The binder covers a long, mostly helical surface of the Apolipoprotein A1/A4/E domain protein from Acinetobacter, where leucines and alanines lie among many lysines and glutamates. It is a 64-residue minibinder made of two helices joined by a loop. All structures and outcomes described here come from computational prediction, assessed at the interface, and none has been measured.

Target sequence: MTTENKLDELKAKAADAKVQGEKALDDLKENVKEKQASGKEALEEKATDLKGKLEDVQHSLQDKFDHLRTEAAHKLDDAKAKAAELKEEAATKLDELKTQATAKLDELKKTATDKLNKLKNHDSAE

Starting binder: SLSSEEKKEAFKILEELREMDNKLVKAIKKLEKSGGDDSGQIAKLQKARSNIMKVMAEIIEFLQ

Computed backbone of the complex, before any changes:
């Protein structure tokens, strides 16, 4: 199973869990209280027990999630620093190329000027 | 290894699940504060939280 296929599976599970959460909230709005007349104490005990177990799980997941978020933030900062370094290197290289082009143009100008001066001296021989 | 896009999508899903769990917690607290006999409703909401946390754990494992 590829990582892309695994992610698609997890997305489907997440969507289903969200739908079940929405349904539980919608059932609450419909005010379905008629079955509370019996079994109230058993339901309270079950709800309290599940709440305690879920709080332990929530703390563990929150810690792991916060750790993963911190690692992702560090990676983003490193990527920003690398991009800034590459931008600086590119700017430096362009400045070097500009300097080399200017120096070559000056060299060519000098060469052309020297040749013109030599031609002026030889033209007077005739 | 996971691509940057796959990690971004996984973090997005985790945040959405956390938001749903927050809604469930708020509903549970409101029922507890009202003083009514809502034990069946609270149990149903807590079960929905359990389903969400199971998927969150799977996504966290996927990111590691």
């Amino acid at each position: 199973m590829t990582t892309e296929n695994k992610l698609d599976e997890l997305k489907a599970k997440a969507a289903d869990a969200k739908v079940q959460g929405e349904k539980a909230l919608d059932d609450l709005k419909e005010n379905v209280k008629e079955k509370q007349a019996s079994g109230k104490e058993a339901l309270e005990e079950k709800a309290t027990d599940l709440k305690g177990k879920l709080e332990d799980v929530q703390h563990s997941l929150q810690d792991k999630f916060d750790h993963l978020r911190t690692e992702a933030a560090h990676k983003l900062d490193d990527a920003k620093a690398k991009a800034a370094e590459l931008k600086e290197e590119a700017a430096t290289k362009l400045d070097e190329l500009k300097t080399q082009a200017t120096a070559k143009l000056d060299e060519l100008k000098k060469t052309a000027t020297d040749k013109l001066n030599k031609l002026k001296n030889h033209d007077s021989a005739e | 290894s996971l691509s940057s896009e796959e990690k971004k999508e996984a973090f997005k899903i985790l945040e959405e699940l956390r938001e749903m769990d927050n809604k469930l917690v708020k509903a549970i607290k409101k029922l507890e504060k009202s003083g009514g006999d809502d034990s069946g409703q609270i149990a149903k909401l807590q079960k929905a939280r359990s389903n969400i946390m199971k998927v969150m754990a799977e996504i966290i494992e996927f990111l590691q």

Every substitution is in the binder, and each trial is made from, and compared with, the best design so far.

## Trial 1

With glutamate in place of Lys7, phenylalanine in place of Leu45 and glycine in place of Arg49, predicted binding is greatly reduced. The variant cannot be placed reliably on the target. Originally, Lys7 lies near target Lys75, Leu45 rests on target Ala24, and Arg49 hydrogen-bonds to target Gln58. A bulky ring may crowd the alanine, and glycine may weaken the second helix, but neither cause is isolated.

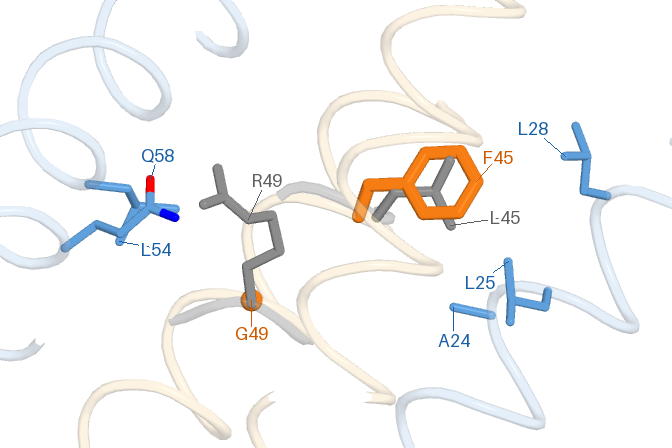
Phenylalanine at 45 and glycine at 49, overlaid on the earlier design's pose near target Ala24, Leu28 and Gln58, with old side chains gray, new ones orange and target residues blue. Only one of the repeated predictions is pictured each time, with dashes for its possible hydrogen bonds; the discussion ignores those that don't recur across predictions.

## Trial 2

Glutamate in place of Lys12, asparagine in place of Asp38 and isoleucine in place of Ala43 are together predicted to be neutral. Positions 12 and 38 make little or no contact. Ala43 only grazes target Ala47, whereas isoleucine lies against target Leu43, Lys46, Ala47 and Leu50. Binder Lys47, however, now approaches the like charge of target Lys46, which may offset the added packing.

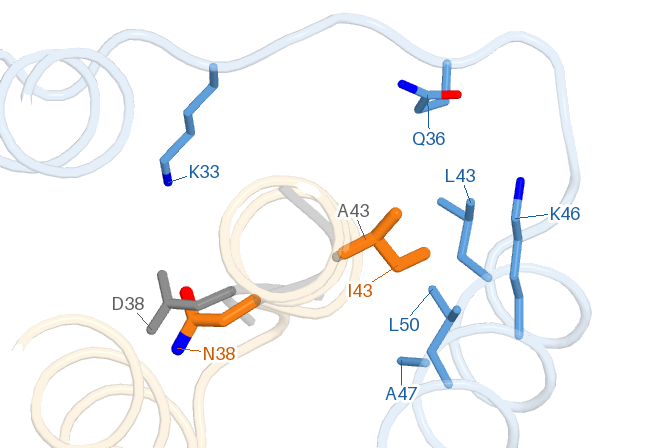
Isoleucine at 43 and asparagine at 38, with target Lys33, Leu43, Lys46, Ala47 and Leu50.

## Trial 3

Predicted binding is unchanged by alanine in place of Leu2, glutamine in place of Asp21 and aspartate in place of Glu58. Alanine loosens the contact with target Thr3, and position 21 still only brushes target Gln58. The shorter Asp58 keeps target Leu10 but loses the salt bridge to target Lys13, suggesting that this bridge is dispensable.

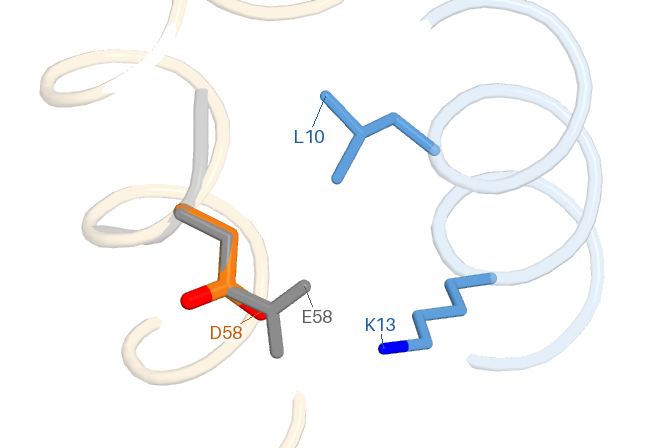
Aspartate in place of Glu58, beside target Leu10 and Lys13.

## Trial 4

The calculation disfavors isoleucine in place of Phe11, serine in place of Met20 and aspartate in place of Ala48. The ring of Phe11 spans target Phe65, Leu68, Arg69 and Ala72, while isoleucine scarcely reaches Phe65. Serine gives up methionine's packing on target Gly21 and Glu22, and Asp48 brings a charge near target Gly21 and Ala24. Any of these could contribute.

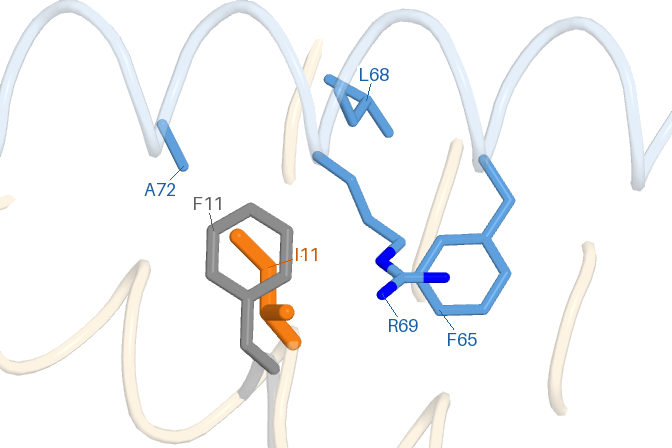
Isoleucine in place of Phe11, with target Phe65, Leu68, Arg69 and Ala72.

## Trial 5

Leucine in place of Glu32, histidine in place of Ser50 and arginine in place of Glu58 are jointly predicted to be deleterious. Histidine retains the contact with target Leu54, but the salt bridges from position 32 to target Lys51 and from position 58 to target Lys13 both disappear. Arg58 also sets a positive charge beside Lys13, a plausible penalty on this lysine-rich surface.

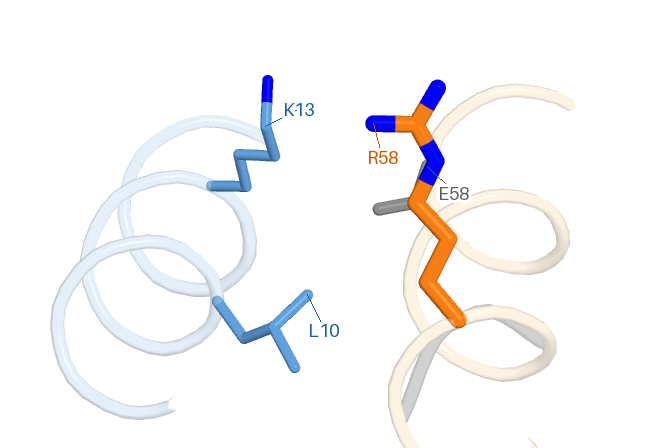
Arginine in place of Glu58, beside target Leu10 and Lys13.

## Trial 6

A variant with isoleucine in place of Phe11, asparagine in place of Asp21 and serine in place of Asp38 is level by the score. Positions 21 and 38 engage the target faintly at most, and Ile11 again loses the ring's broad contact around target Phe65. That loss is tolerated here, so the decline in trial 4 more likely involves position 20 or 48.

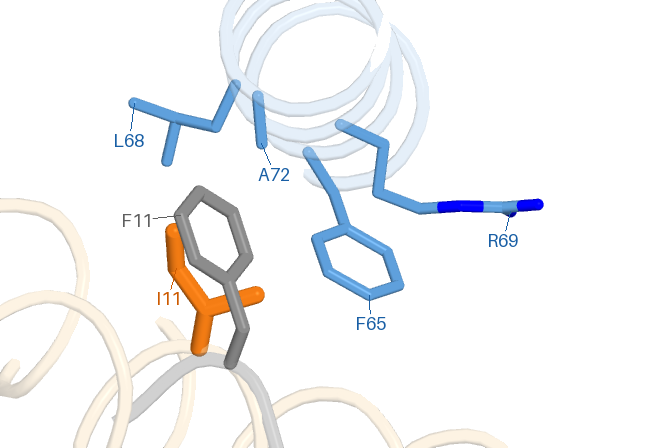
Isoleucine at 11, shown with target Phe65, Leu68, Arg69 and Ala72.

## Trial 7

Predicted binding is improved by alanine in place of Leu14, asparagine in place of Asp21 and phenylalanine in place of Met53, and all three are carried forward. Phe53 covers the same target residues as methionine (Leu54, Val57, Gln58 and Leu61), and its broad, rigid ring may fit this largely nonpolar patch better. Asn21 now hydrogen-bonds to target Gln58. Ala14 still touches target Phe65, which binder Met56 also reaches, and binder Arg49 gains a salt bridge to target Glu55. The benefit belongs to the combination, as asparagine brings no evident gain in trial 6.

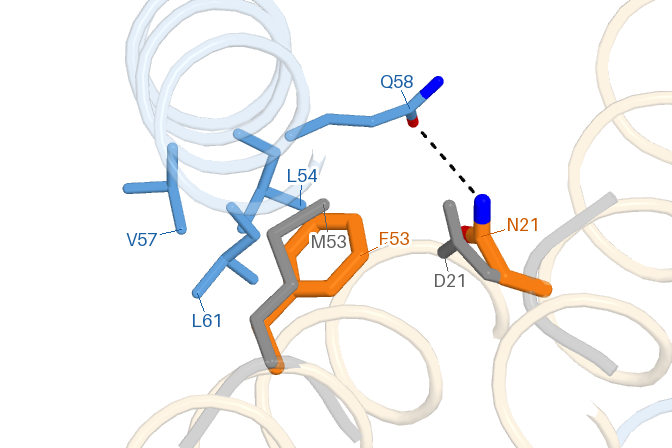
Phenylalanine at 53 and asparagine at 21, with target Leu54, Val57, Gln58 and Leu61.

## Trial 8

Isoleucine in place of Ala43, on its own, is predicted to be beneficial and is retained. Alanine hardly reaches target Leu43, while isoleucine packs against that residue and target Lys46, Ala47 and Leu50. The larger nonpolar side chain probably fills space left open between the helices. In trial 2, the accompanying substitutions or the earlier background may mask this effect.

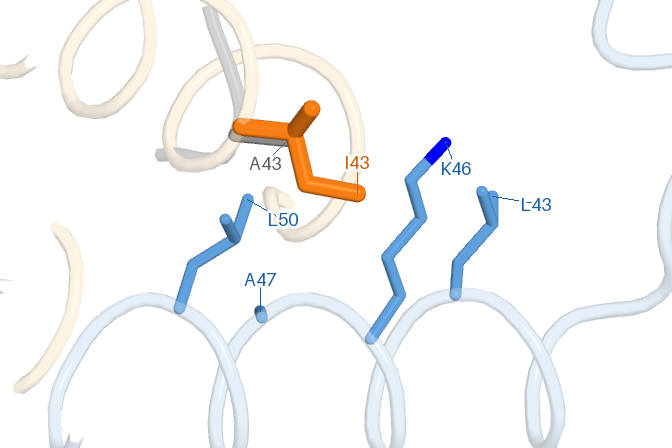
Isoleucine in place of Ala43, with target Leu43, Lys46, Ala47 and Leu50.

## Trial 9

Isoleucine in place of Arg49, arginine in place of Phe53 and leucine in place of Gln64 give a design that is inferior by the score. Position 64 stays marginal. Ile49 keeps target Leu54 but cannot hydrogen-bond to target Gln58, and binder Asn21 loses its bond to that residue too. Arg53 forms hydrogen bonds to target Gln58 and the Leu54 backbone, yet these may not repay the cost of placing a charge among leucines and valine.

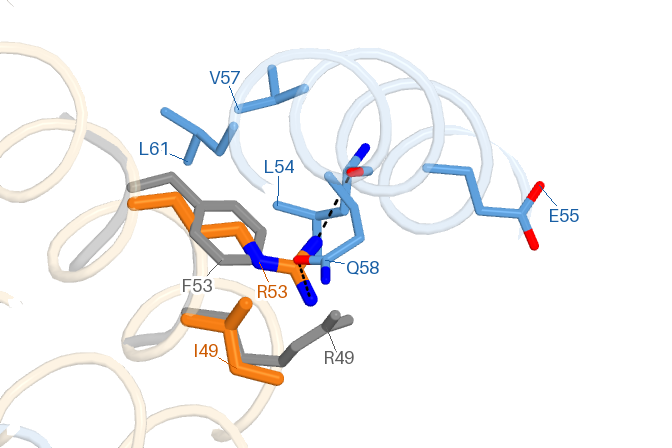
Arginine at 53 and isoleucine at 49, with target Leu54, Glu55, Val57, Gln58 and Leu61.

## Trial 10

The calculation is indifferent to arginine in place of Lys23, lysine in place of Gln41 and valine in place of Ile52. Arg23 adds a salt bridge to target Glu22 and packs on target Leu25. Lys41 preserves the contact with target Leu28, which binder Leu45 now shares, and position 52 remains barely within reach of target Ala17. Binder Ile43 loses target Leu43, perhaps balancing the gains.

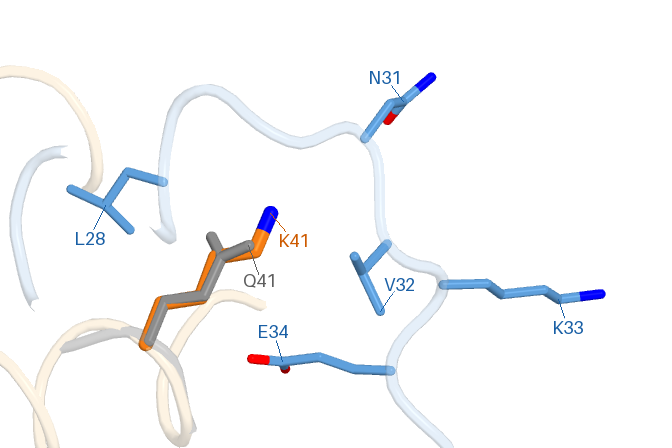
Lysine in place of Gln41, near target Leu28, Val32 and Glu34.

## Trial 11

With glutamate in place of Ser50, methionine in place of Ile60 and lysine in place of Glu61, predicted binding is unchanged. Glu50 gains a salt bridge to target Lys53 and closer contact with target Leu54. Met60 holds target Lys64 and Phe65 but releases Leu61 and Leu68, while position 61 has no persistent partner before or after.

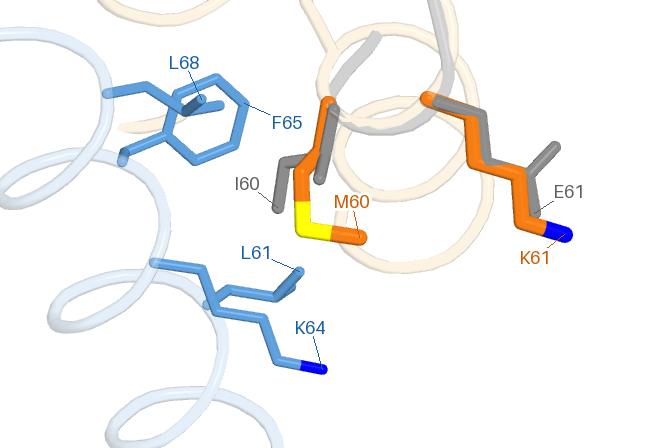
Methionine at 60 and lysine at 61, with target Leu61, Lys64, Phe65 and Leu68.

## Trial 12

Glutamate in place of Ile60 is predicted to be neutral. Like methionine, it keeps target Lys64 and Phe65 and loses Leu61 and Leu68. Elsewhere, binder Glu15 pairs with target Arg69. The neighboring lysine may make an acid acceptable at position 60.

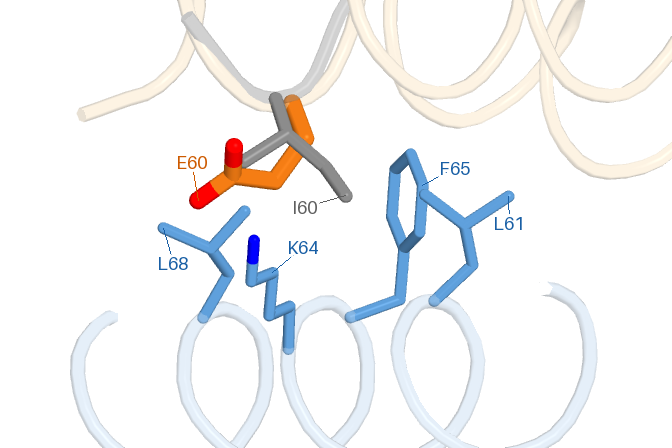
Glutamate in place of Ile60, with target Leu61, Lys64, Phe65 and Leu68.

## Trial 13

Valine in place of Ile52 leaves predicted binding unchanged. Both side chains only skim target Ala17, so removing a carbon presumably costs little. A new salt bridge from binder Lys23 to target Glu22 brings no net gain.

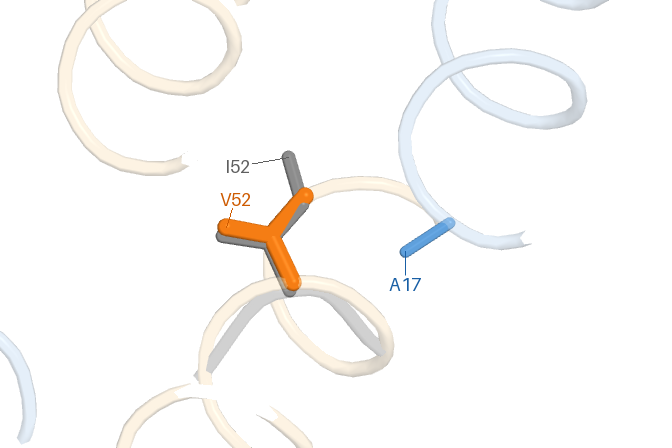
Valine in place of Ile52, beside target Ala17.

## Trial 14

Isoleucine in place of Ser39, glutamate in place of Val55 and aspartate in place of Ile60 are disfavored by the calculation. Ile39 adds target Ala47 to its contacts, but binder Ile43 loses target Leu50. Glu55 keeps target Lys13 and gives up Ala14, and Asp60 retains the same partners as glutamate in trial 12. Since an acid is tolerated at 60, the charge at 55 is a reasonable suspect, although aspartate also suits helices poorly.

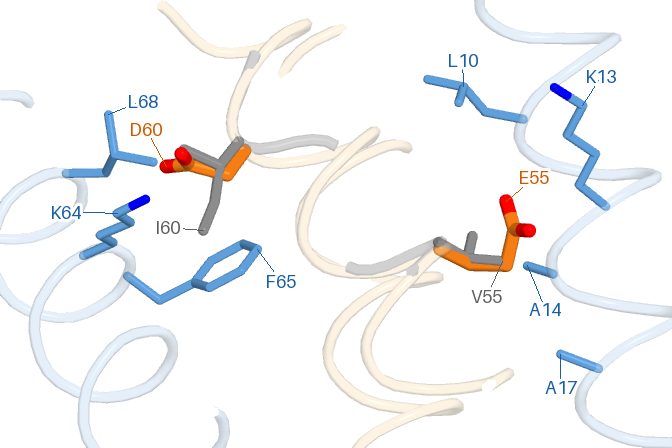
Aspartate at 60 and glutamate at 55, with target Lys13, Ala14, Lys64 and Phe65.

## Trial 15

Arginine in place of Leu17, alanine in place of Gly40 and tyrosine in place of Phe53 are predicted to be strongly deleterious. Ala40 meets target Gln36, and Tyr53 keeps the partners of phenylalanine. Arg17 hydrogen-bonds to the backbone of target Ala14 but carries a positive charge next to target Lys18, whose salt bridge with binder Glu16 disappears. Binder Asn21 also loses its bond to target Gln58. Burial of the new charge or the tyrosine hydroxyl may be costly, though the contacts do not explain so large a decline.

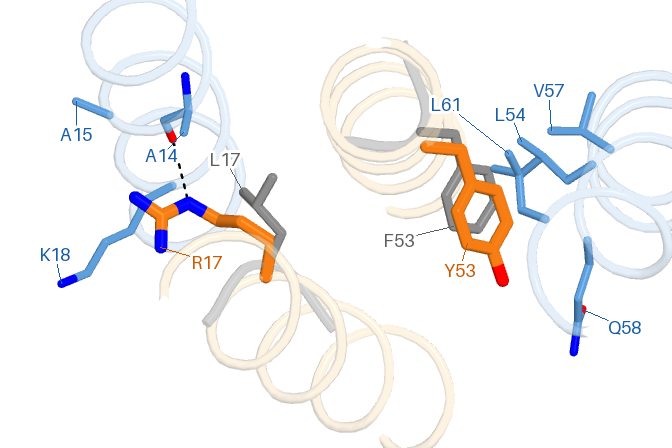
Tyrosine at 53 and arginine at 17, with target Ala14, Lys18, Leu54, Gln58 and Leu61.

## Trial 16

Glutamine in place of Leu17, leucine in place of Gln41 and histidine in place of Gln46 are together predicted to be neutral. Leu41 loosens the contact with target Leu28, while His46 adds target Lys51 to Leu50 and Leu54. Gln17 makes the same backbone hydrogen bond as arginine, and the bridge from binder Glu16 to target Lys18 is again lost. Neither polarity at 17 nor that lost bridge therefore seems sufficient to explain trial 15.

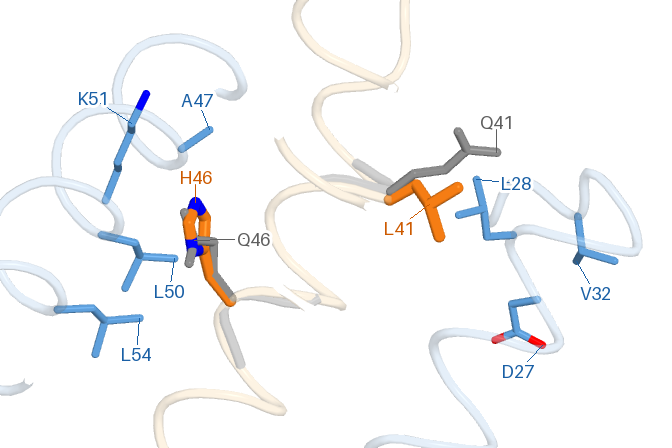
Histidine at 46 and leucine at 41, with target Leu28, Val32, Leu50, Lys51 and Leu54.

## Trial 17

The calculation shows no preference for leucine in place of Ile13. Both isomers lie against target Leu10 and Lys11, and they appear interchangeable even though binder Glu9 and Leu17 lose some packing.

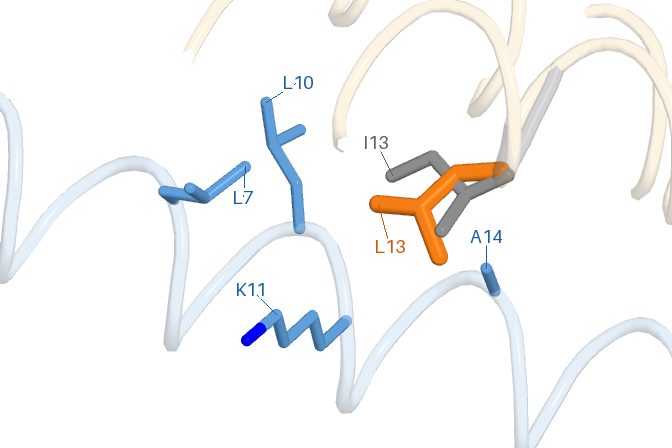
Leucine in place of Ile13, with target Leu7, Leu10, Lys11 and Ala14.

## Trial 18

Predicted binding is unchanged with leucine in place of Gly40. Glycine makes only glancing contact with target Gln36 and Leu43, whereas leucine reaches Glu34 in the target's loop. Binder Asp37 gains a backbone hydrogen bond to target Gln36 and a salt bridge to target Lys40. These additions may be too exposed to solvent to matter.

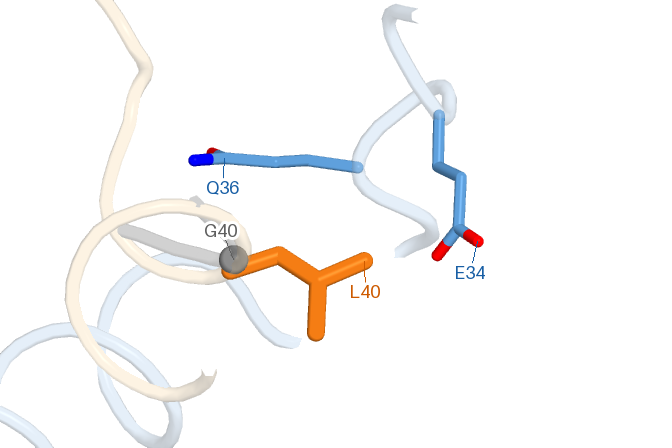
Leucine in place of Gly40, with target Glu34 and Gln36.

## Trial 19

Methionine in place of Arg18, leucine in place of Gly40 and lysine in place of Gln41 yield a design that is superior by the score, and all three are kept. Arg18 has no stable partner, whereas methionine packs on target Gln62. Leu40 again meets target Glu34, and both Lys41 and binder Leu45 rest on target Leu28. Leu40 is neutral alone and Lys41 appears in a neutral combination, which points toward Met18, but the substitutions may act together.

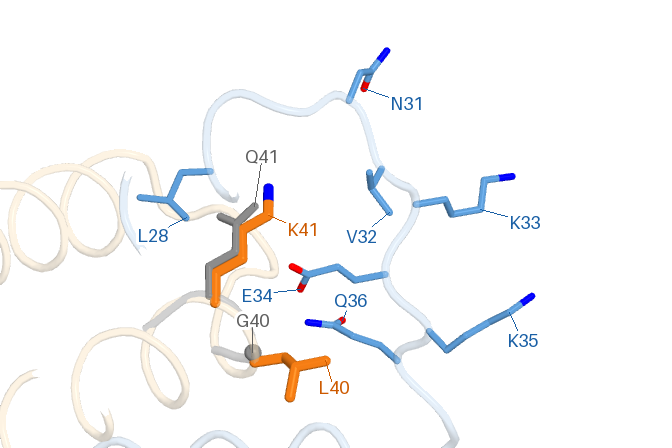
Lysine at 41 and leucine at 40, with target Leu28, Val32, Glu34 and Gln36.

## The resulting design

The design from trial 19 is the best overall, with a confidently modelled interface and predicted binding greatly improved over the start. It carries Ala14, Met18, Asn21, Leu40, Lys41, Ile43 and Phe53.

Final binder: SLSSEEKKEAFKIAEELMEMNNKLVKAIKKLEKSGGDDSLKIIKLQKARSNIFKVMAEIIEFLQ

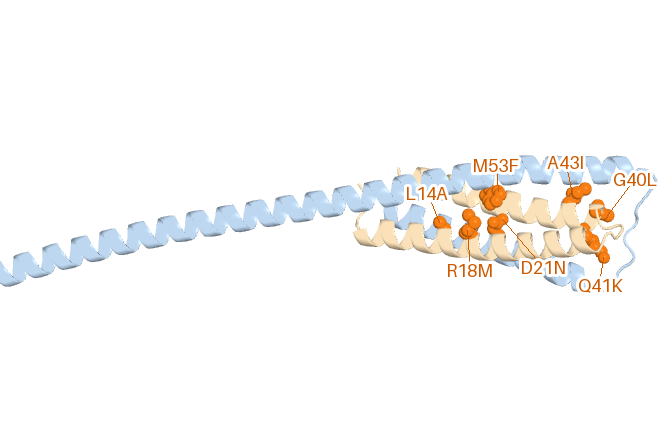
The final complex, with the target pale blue, the binder pale orange and side chains that differ from the start as orange spheres.

The predictions favor nonpolar side chains along the target's leucine-lined helices. The clearest case is isoleucine at binder position 43, against target Ala47 and Leu50. The favored combinations also place phenylalanine at 53 over target Leu54, Val57 and Leu61, alanine at 14 beside target Phe65, and methionine at 18 on target Gln62. Binder Met20, Leu45 and Val55 cover small residues on the target's first helix and are replaced only in disfavored variants. Binder Asn21 and Arg49 supply hydrogen bonds to target Gln58, and acids at 32 and 58 complement target Lys51 and Lys13.

Binder positions 13, 52 and 60 accept the replacements tested singly, and extra salt bridges do not reliably improve predicted binding. The calculations argue, always from combined substitutions, against arginine at 17 or 58 near target lysines, arginine or tyrosine at 53, acids at 48 or 55, and phenylalanine at 45 together with glycine at 49.